Designing an antibody Fv against an ArnR1-like winged helix-turn-helix domain

The target is an ArnR1-like winged helix-turn-helix domain-containing protein from the archaeal class Nitrososphaeria, and the sequence used may be just one domain of it.

Target sequence: MDKRNRFEIVADILTVLEREGAMYKTQIANKCNLDTRMLGRYIDMLLDARLITHDPDQPRAFIITDEGRRYLILYRRIKQMLSDYEFNLH

Starting Fv, heavy and light variable domains: VH: EVQLVESGGGLVQPGGSLRLSCAASGFFSSDIWLHWVRQAPGKGLEWVASILTNHGVTYYADSVKGRFTISADTSKNTAYLQMNSLRAEDTAVYYCAREYVGSDPPGFDYWGQGTLVTVSS VL: DIQMTQSPSSLSASVGDRVTITCRASQSVQDALAWYQQKPGKAPKLLIYSAKTLQSGVPSRFSGSRSGTDFTLTISSLQPEDFATYYCQQFRNTPYTFGQGTKVEIK

The predicted pose of the binder on its target:
């Protein structure tokens, strides 16, 4: 059972893309420990929110956007604040 | 179960325009990659353009950039290739092809039967 | 652009022969390579995708392999219906380039 909340899963996806660059859906699923159907729903949401986009040269690969990097900055700050109180975003 | 049918080919003079259609028998209920591939008479296959149907993300071969526009109308399950400023070297059979977005990339698994475009003065 | 160098351009073989067609990519495409069969007057038909995976409905005499940037399509025992032109295609980077094709003729 996946214990991560949705904000954590988004952060995991964006972190992998920030670190690795352009990645295919199946590579993201593997590195983030998500099944491909579940990842598909996250990919659609992230595209709609413009946190990711398609690679300019590799159409089947995804890259993080500047807004995606902004999400990670905000997420990490929230995590830091909550970890001082041992709180989980459930 | 997906069928792709191209239409709109014909004879056109250099500098002219044509719009090709690719009608799909299935819904584009999720994002699907649709491609145009052409084959000049007696020649090999050449990729022309691609579109991710719901998001409208497009890619073009250098030989057609600025002249051809790929688009999709998901409510009609139809993709289009608007071809402007046509040249003799654009003469080819134009195929519409689908890429199924499954677990691994399957290549272009469904193809239409093609529509002939002849650019001749 | 990634160039796909396909060889041979044509070959003649007898029914039952083992046929091998090769493609070389000018740079790594990993497993993002497909093989197509095209008969005269018809659209291409997908045989193999992801370099080695047989498409549904394709006879098991067809197989694909990869060694680095070298890809091979093998027909283990050529049949009369295998008369066709065969193309490889990389689909890692646009443009999604094809090899020049290999025409297989049955003696």
């Amino acid at each position: 059972m996946d214990k991560r909340n949705r904000f954590e899963i988004v952060a995991d996806i964006l972190t992998v893309l920030e670190r690795e660059g352009a990645m295919y859906k199946t590579q993201i699923a593997n590195k983030c420990n998500l099944d491909t159907r579940m990842l598909g729903r996250y990919i659609d949401m992230l595209l709609d929110a413009r946190l990711i986009t398609h690679d300019p040269d590799q159409p089947r690969a995804f890259i993080i956007t500047d807004e995606g990097r902004r999400y990670l900055i905000l997420y990490r700050r929230i995590k830091q604040m909550l970890s001082d109180y041992e709180f989980n975003l459930h | 179960e997906v069928q792709l049918v191209e239409s709109g080919g014909g004879l056109v003079q250099p500098g002219g325009s044509l719009r090709l259609s690719c009608a799909a028998s299935g819904f584009f209920s999720s994002d699907i990659w649709l491609h145009w591939v052409r084959q000049a008479p007696g020649k090999g296959l050449e990729w022309v353009a691609s579109i991710l149907t719901n998001h409208g993300v497009t890619y073009y071969a250098d030989s057609v950039k600025g002249r051809f526009t790929i688009s999709a109308d998901t409510s009609k399950n139809t993709a289009y290739l608007q071809m402007n400023s046509l040249r003799a070297e654009d003469t080819a059979v134009y195929y519409c092809a689908r890429e199924y977005v499954g677990s691994d990339p399957p290549g272009f698994d469904y193809w239409g039967q093609g529509t002939l475009v002849t650019v001749s003065s | 652009d990634i160039q796909m160098t396909q060889s041979p351009s044509s070959l003649s073989a007898s029914v039952g022969d083992r046929v091998t067609i090769t493609c070389r990519a000018s740079q790594s495409v990993q497993d993002a390579l497909a093989w197509y069969q095209q008969k005269p007057g018809k659209a291409p038909k997908l045989l193999i995708y992801s370099a080695k995976t047989l498409q549904s409905g394709v006879p098991s005499r067809f197989s694909g392999s990869r060694s680095g940037t070298d890809f091979t399509l093998t027909i283990s025992s050529l049949q009369p219906e295998d008369f066709a032109t065969y193309y490889c295609q990389q689909f890692r980077n646009t443009p999604y380039t094809f090899g020049q094709g290999t025409k297989v003729e049955i003696k």

The site considered here takes in helical residues Lys25, Thr26, Thr36, Asp44, Leu47 and Asp48, the strand residue His54, and loop residues Tyr24 and Asp55 through Arg60. Numbering runs sequentially along each chain and follows no antibody scheme. All structures and binding effects below are computed predictions, with no experiment behind them. Each design is made from, and compared with, the best one so far, called the incumbent.

1. The first mutation is heavy-chain H55R, in CDR-H2. The starting Fv has no reliably modelled position on the target, so His55 has no contacts to describe. Introduce the arginine and what you get is a large improvement in predicted binding, and this design becomes the incumbent. Arg55 forms salt bridges with the target's Asp44 and Asp48 and rests against Leu47. The two aspartates lie about a helical turn apart, and a long, positively charged side chain that reaches both probably gives the Fv an anchor.

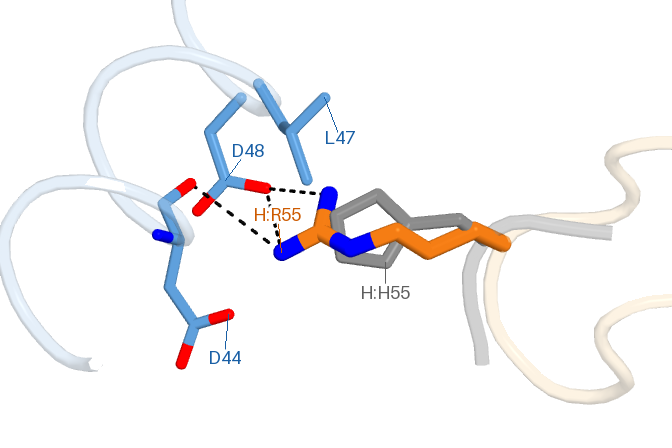
Heavy-chain H55R beside target Asp44, Leu47 and Asp48, with the old side chain in gray, the new one in orange and target residues in blue. These views use one predicted model apiece and draw its polar contacts as dashes; the text follows the consensus of the predictions, so the two can differ.

2. Heavy-chain Y59I is paired with light-chain T94E. Tyr59, in CDR-H2, hydrogen-bonds to the backbone of target Asp55 and lies against Pro56 and Pro59. Thr94, in CDR-L3, hydrogen-bonds to the backbone of target Asp57 and also touches Pro59. The prediction places the pair far below the incumbent, and no dependable pose remains. Isoleucine has neither the ring nor the hydroxyl of tyrosine, and glutamate brings negative charge toward an acidic loop. Either could be responsible.

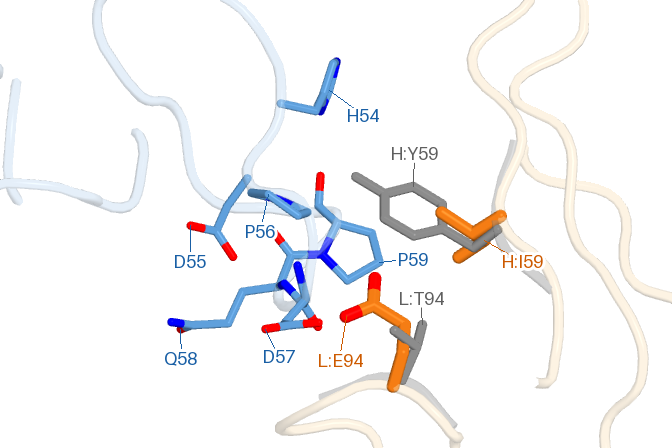
Light-chain T94E and heavy-chain Y59I, overlaid on the earlier design's pose, with target residues His54 through Pro59.

3. Heavy-chain P106D changes a CDR-H3 proline that has no persistent contact with the target. Applied to the incumbent, it is predicted to be roughly binding-neutral, and it is not kept. Asp106 only grazes target Arg60. The charges are complementary, but no salt bridge forms, which may be why the acid adds nothing.

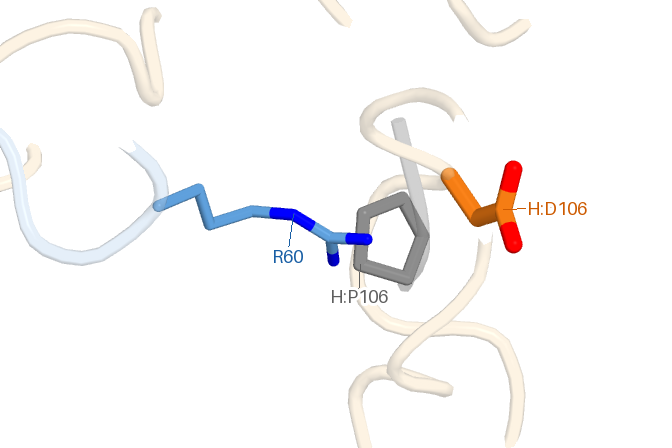
Heavy-chain P106D near target Arg60.

4. Heavy-chain N54S comes with light-chain N93R. Asn54, in CDR-H2, has no stable target contact, while Asn93, in CDR-L3, brushes target Asp57 and Gln58. The predicted change in binding is an increase, and both mutations pass into the new incumbent. Arg93 makes a salt bridge with Asp57 and packs against Gln58, and the backbone of heavy-chain Tyr100 gains a hydrogen bond to target Arg60. Ser54 stays out of contact. The new charge pair is the likelier source of the gain, although neither mutation is tested alone.

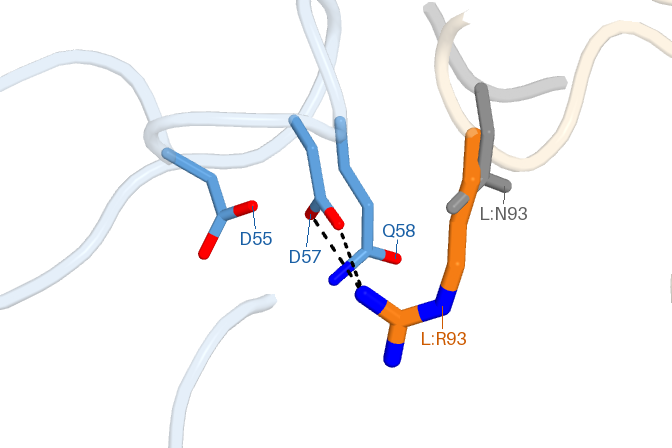
Light-chain N93R with target Asp55, Asp57 and Gln58.

5. Heavy-chain P106G removes the proline ring, which in the current incumbent sits against target Arg60. Put glycine there and the result is no real shift in predicted binding, so the incumbent stands. Gly106 makes only glancing contact with Arg60, and the backbone hydrogen bond from heavy-chain Tyr100 disappears. Neither interaction seems to count for much.

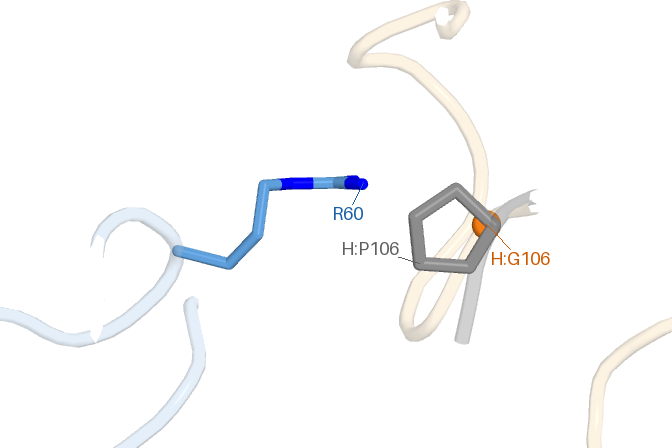
Heavy-chain P106G next to target Arg60.

6. Heavy-chain W33F and V101T are made together. Trp33, in CDR-H1, packs against target Pro59, and Val101, in CDR-H3, lightly touches Arg60. The computed ranking puts this design below the incumbent. Phe33 and Thr101 keep those same contacts, but heavy-chain Asp31 now lies close to the like-charged target Asp44. That repulsion could explain the decline, as could a smaller ring covering the proline less well.

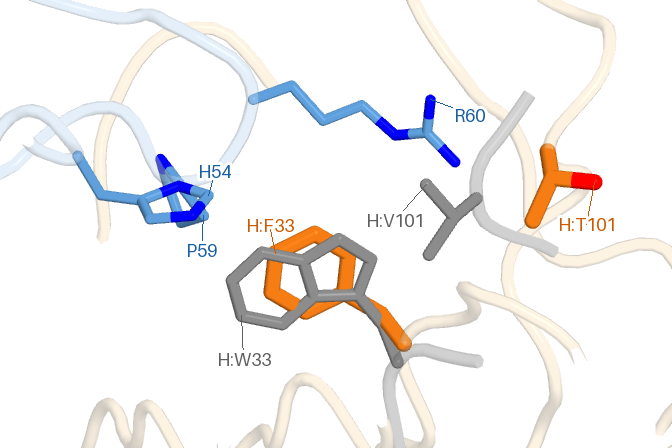
Heavy-chain W33F and V101T with target His54, Pro59 and Arg60.

7. Heavy-chain R55H restores the original histidine. Arg55 has salt bridges to target Asp44 and Asp48, a hydrogen bond to the Asp44 backbone, and contact with Leu47. Made on the incumbent, the reversion disfavors predicted binding and is dropped. His55 still touches Leu47 and hydrogen-bonds to both aspartates, but the salt bridges are gone. Because histidine is shorter and mostly uncharged at neutral pH, this single change suggests that the acidic patch rewards a full positive charge over hydrogen bonding alone.

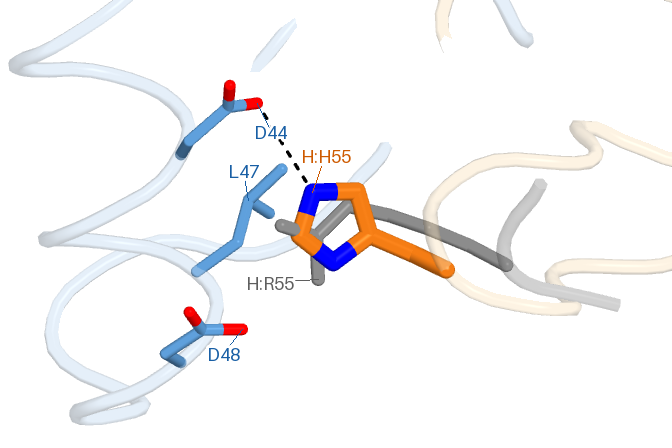
Heavy-chain R55H with target Asp44, Leu47 and Asp48.

8. Heavy-chain W33Y is combined with heavy-chain Y100V. Trp33 lies on target Pro59, and Tyr100, in CDR-H3, reaches Arg60 through a backbone hydrogen bond. Predicted binding decreases, and the incumbent is unchanged. Tyr33 still packs on Pro59 and adds a hydrogen bond to its backbone, Val100 keeps the bond to Arg60, and heavy-chain Leu52 now meets target His54. These contacts do not explain the loss. Both mutations shrink an aromatic side chain or remove its ring, so poorer packing is one possibility.

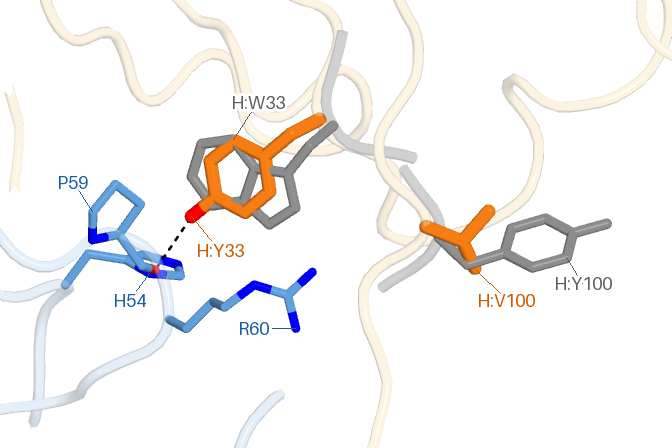
Heavy-chain W33Y and Y100V with target His54, Pro59 and Arg60.

9. Heavy-chain S103T accompanies light-chain Y96L. Ser103, in CDR-H3, makes no lasting target contact, whereas Tyr96, in CDR-L3, packs against target Pro59. Introduce the two and you get a large decline in predicted binding, so neither is kept. Thr103 remains away from the target and Leu96 no longer reaches Pro59. Heavy-chain Tyr100 loses its bond to Arg60, while light-chain Arg92 gains one to target Tyr24. Aromatic faces pack well against proline rings, which makes the loss of Tyr96 the more plausible cause, though it is not isolated.

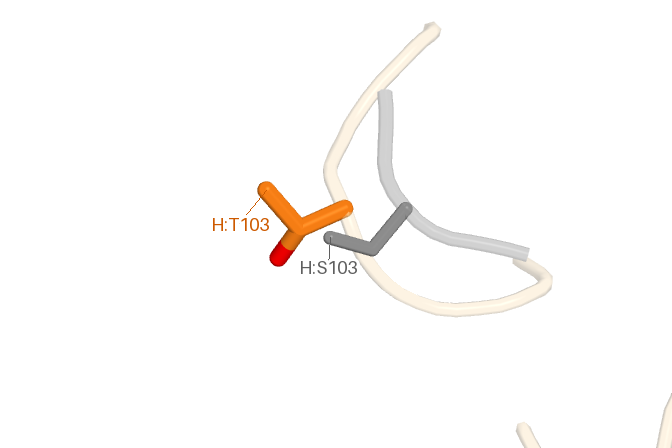
Heavy-chain S103T, with no target residue near enough to be drawn.

10. Heavy-chain D104W replaces a CDR-H3 aspartate that has no consistent target contact. The prediction ranks it below the incumbent, which stays. Trp104 does pack against target Tyr24, so an added contact is not necessarily a gain. The bulky ring may be awkward in this loop, or the negative charge may have been useful near the target's Lys25 and Arg60.

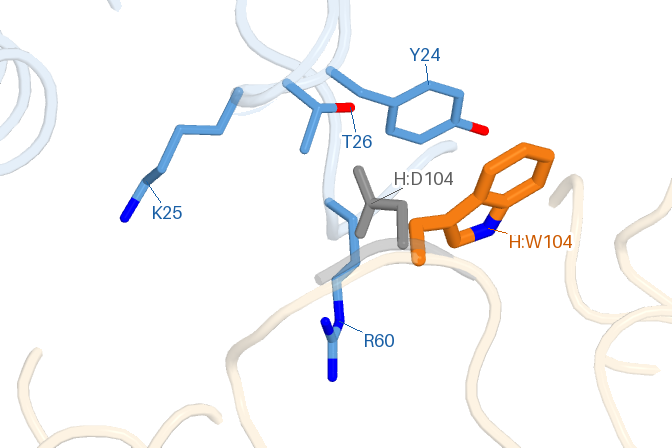
Heavy-chain D104W with target Tyr24, Lys25, Thr26 and Arg60.

11. This design carries heavy-chain W33F, Y59H and G102D. Trp33 touches target Pro59, Tyr59 contacts Pro56, Pro59 and the Asp55 backbone, and the backbone of Gly102, in CDR-H3, hydrogen-bonds to Arg60. Applied to the incumbent, the set strongly disfavors predicted binding, and the model cannot place the Fv with confidence. Two rings around Pro59 shrink at once, and aspartate may restrict a backbone shape that glycine allows. Their separate effects are unknown.

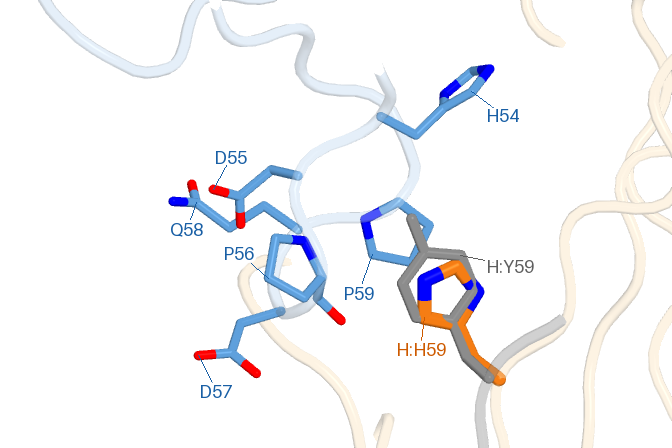
Heavy-chain Y59H with target residues His54 through Pro59.

12. Heavy-chain P106G returns, now with light-chain A32D and F91Y. Pro106 rests on target Arg60, Ala32 in CDR-L1 has no regular contact, and Phe91 in CDR-L3 just reaches target Tyr24. Computed binding increases, and all three mutations enter the new incumbent. Asp32 hydrogen-bonds to Tyr24 and packs against it, Gly106 skims Arg60, and Tyr91 has no steady contact. On the heavy chain, Trp33 gains contact with Arg60, Pro105 with Tyr24, and Asp104 hydrogen-bonds to target Thr26. Since P106G alone is neutral in design 5, the gain probably needs at least one light-chain mutation. Asp32, a good acceptor for a tyrosine hydroxyl, is the obvious candidate, but a more flexible CDR-H3 may help in combination.

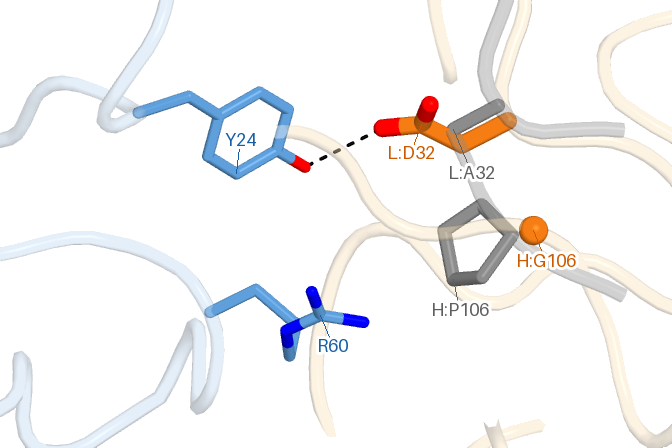
Light-chain A32D and heavy-chain P106G with target Tyr24 and Arg60.

13. Light-chain T53N alters a CDR-L2 residue that does not engage the target. Make this change and predicted binding hardly moves, so it is not adopted. Asn53 also stays clear. Light-chain Asp32 gains a salt bridge to target Arg60 and Tyr91 packs against that residue, while heavy-chain Trp33 and Gly102 lose their contacts with it and Asp104 loses its bond to Thr26. Arg60 appears able to trade partners at little cost.

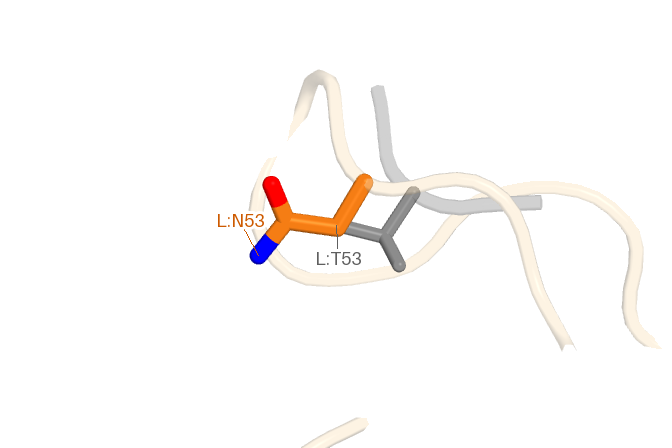
Light-chain T53N, with no target residue within drawing range.

14. Heavy-chain T53P changes a CDR-H2 threonine that likewise has no settled target contact. It is predicted to be about level with the incumbent, which is retained. Pro53 makes no contact either, and the backbone hydrogen bond from heavy-chain Gly102 to target Arg60 is lost. The loop seems to tolerate proline here, and that bond again looks dispensable.

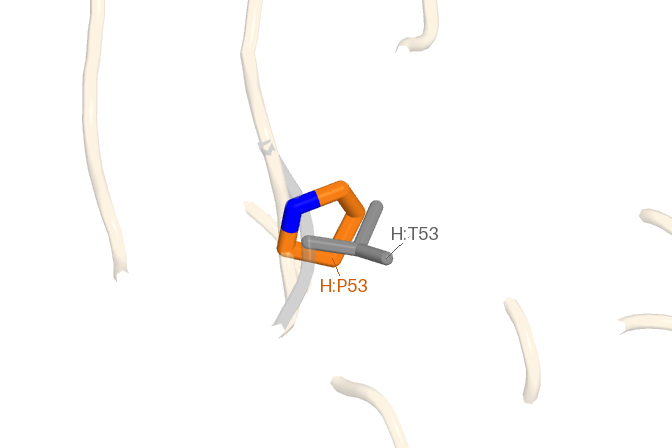
Heavy-chain T53P, with no target residue close enough to show.

15. Heavy-chain W33M is paired with heavy-chain Y59H. Trp33 now lies against target Pro59 and Arg60, and Tyr59 still contacts Pro56, Pro59 and the Asp55 backbone. Together the mutations weigh heavily against predicted binding and are set aside. Met33 and His59 each keep only Pro59, heavy-chain Gly102 loses Arg60, and Pro105 loses target Tyr24. Heavy-chain Val101 picks up Arg60, and salt bridges appear from heavy-chain Asp31 to target Lys25 and from light-chain Asp32 to Arg60. These apparently cannot replace the packing and backbone bond that the larger aromatics supply.

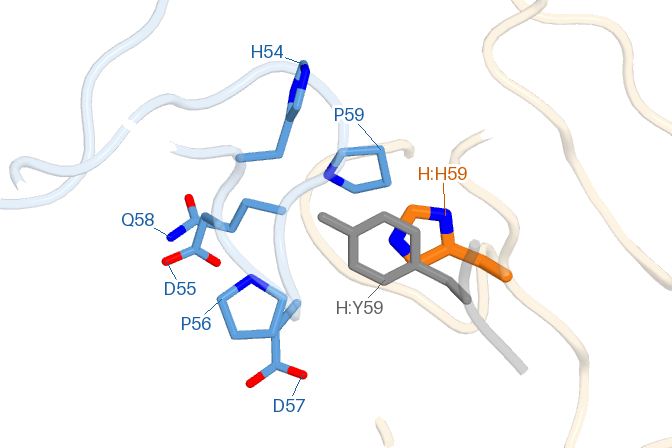
Heavy-chain Y59H alongside the target stretch from His54 to Pro59.

16. Heavy-chain W33Q, R55F and D104Y are made together. Trp33 covers target Pro59 and Arg60, Arg55 pairs with Asp44 and Asp48 beside Leu47, and Asp104 touches and hydrogen-bonds to Thr26. The predicted change is a large decrease, with no credible pose, and the incumbent holds. Phenylalanine cannot form the salt bridges, glutamine lacks the broad ring, and tyrosine removes the acid. Designs 7 and 10 show computed losses from single changes at heavy-chain positions 55 and 104, but the shares here cannot be separated.

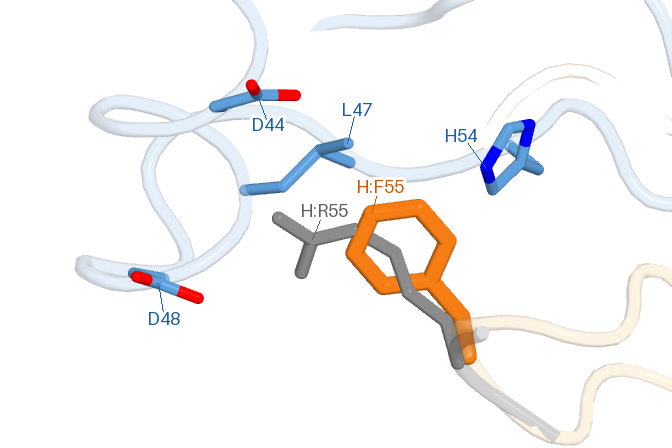
Heavy-chain R55F with target Asp44, Leu47, Asp48 and His54.

The best design overall is design 12, which carries heavy-chain N54S, H55R and P106G and light-chain A32D, F91Y and N93R. Its predicted binding is far better than that of the starting Fv, though the modelled interface is only moderately confident.

Final Fv: VH: EVQLVESGGGLVQPGGSLRLSCAASGFFSSDIWLHWVRQAPGKGLEWVASILTSRGVTYYADSVKGRFTISADTSKNTAYLQMNSLRAEDTAVYYCAREYVGSDPGGFDYWGQGTLVTVSS VL: DIQMTQSPSSLSASVGDRVTITCRASQSVQDDLAWYQQKPGKAPKLLIYSAKTLQSGVPSRFSGSRSGTDFTLTISSLQPEDFATYYCQQYRRTPYTFGQGTKVEIK

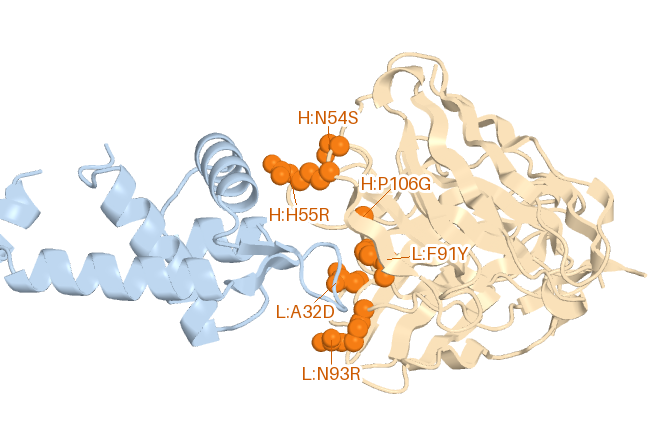
The whole final complex, with the target in pale blue, the Fv in pale orange and side chains that differ from the start as orange spheres.

The predictions favor positive charge facing the target's acidic residues. Heavy-chain Arg55, against Asp44 and Asp48, is the best-supported choice, and light-chain Arg93 appears to play a similar part at Asp57. They also favor large aromatics around target Pro59: heavy-chain Trp33 and Tyr59 and light-chain Tyr96, with light-chain Thr94 holding the neighboring backbone. Every design that replaces one of these four fares worse in the models, although always in company with other mutations.

Toward target Tyr24, Thr26 and Arg60, the favored design presents small acidic side chains. Light-chain Asp32 meets Tyr24, heavy-chain Asp104 meets Thr26, and heavy-chain Glu99, which is never varied, forms a salt bridge with Arg60. Heavy-chain position 106 and position 53 of either chain tolerate the substitutions tried, with no predicted gain from any alone. The predictions argue against removing the charge at heavy-chain 55, shrinking the rings around Pro59, placing a bulky aromatic at heavy-chain 104 and, more tentatively, bringing acids close to the target's Asp44 or Asp57.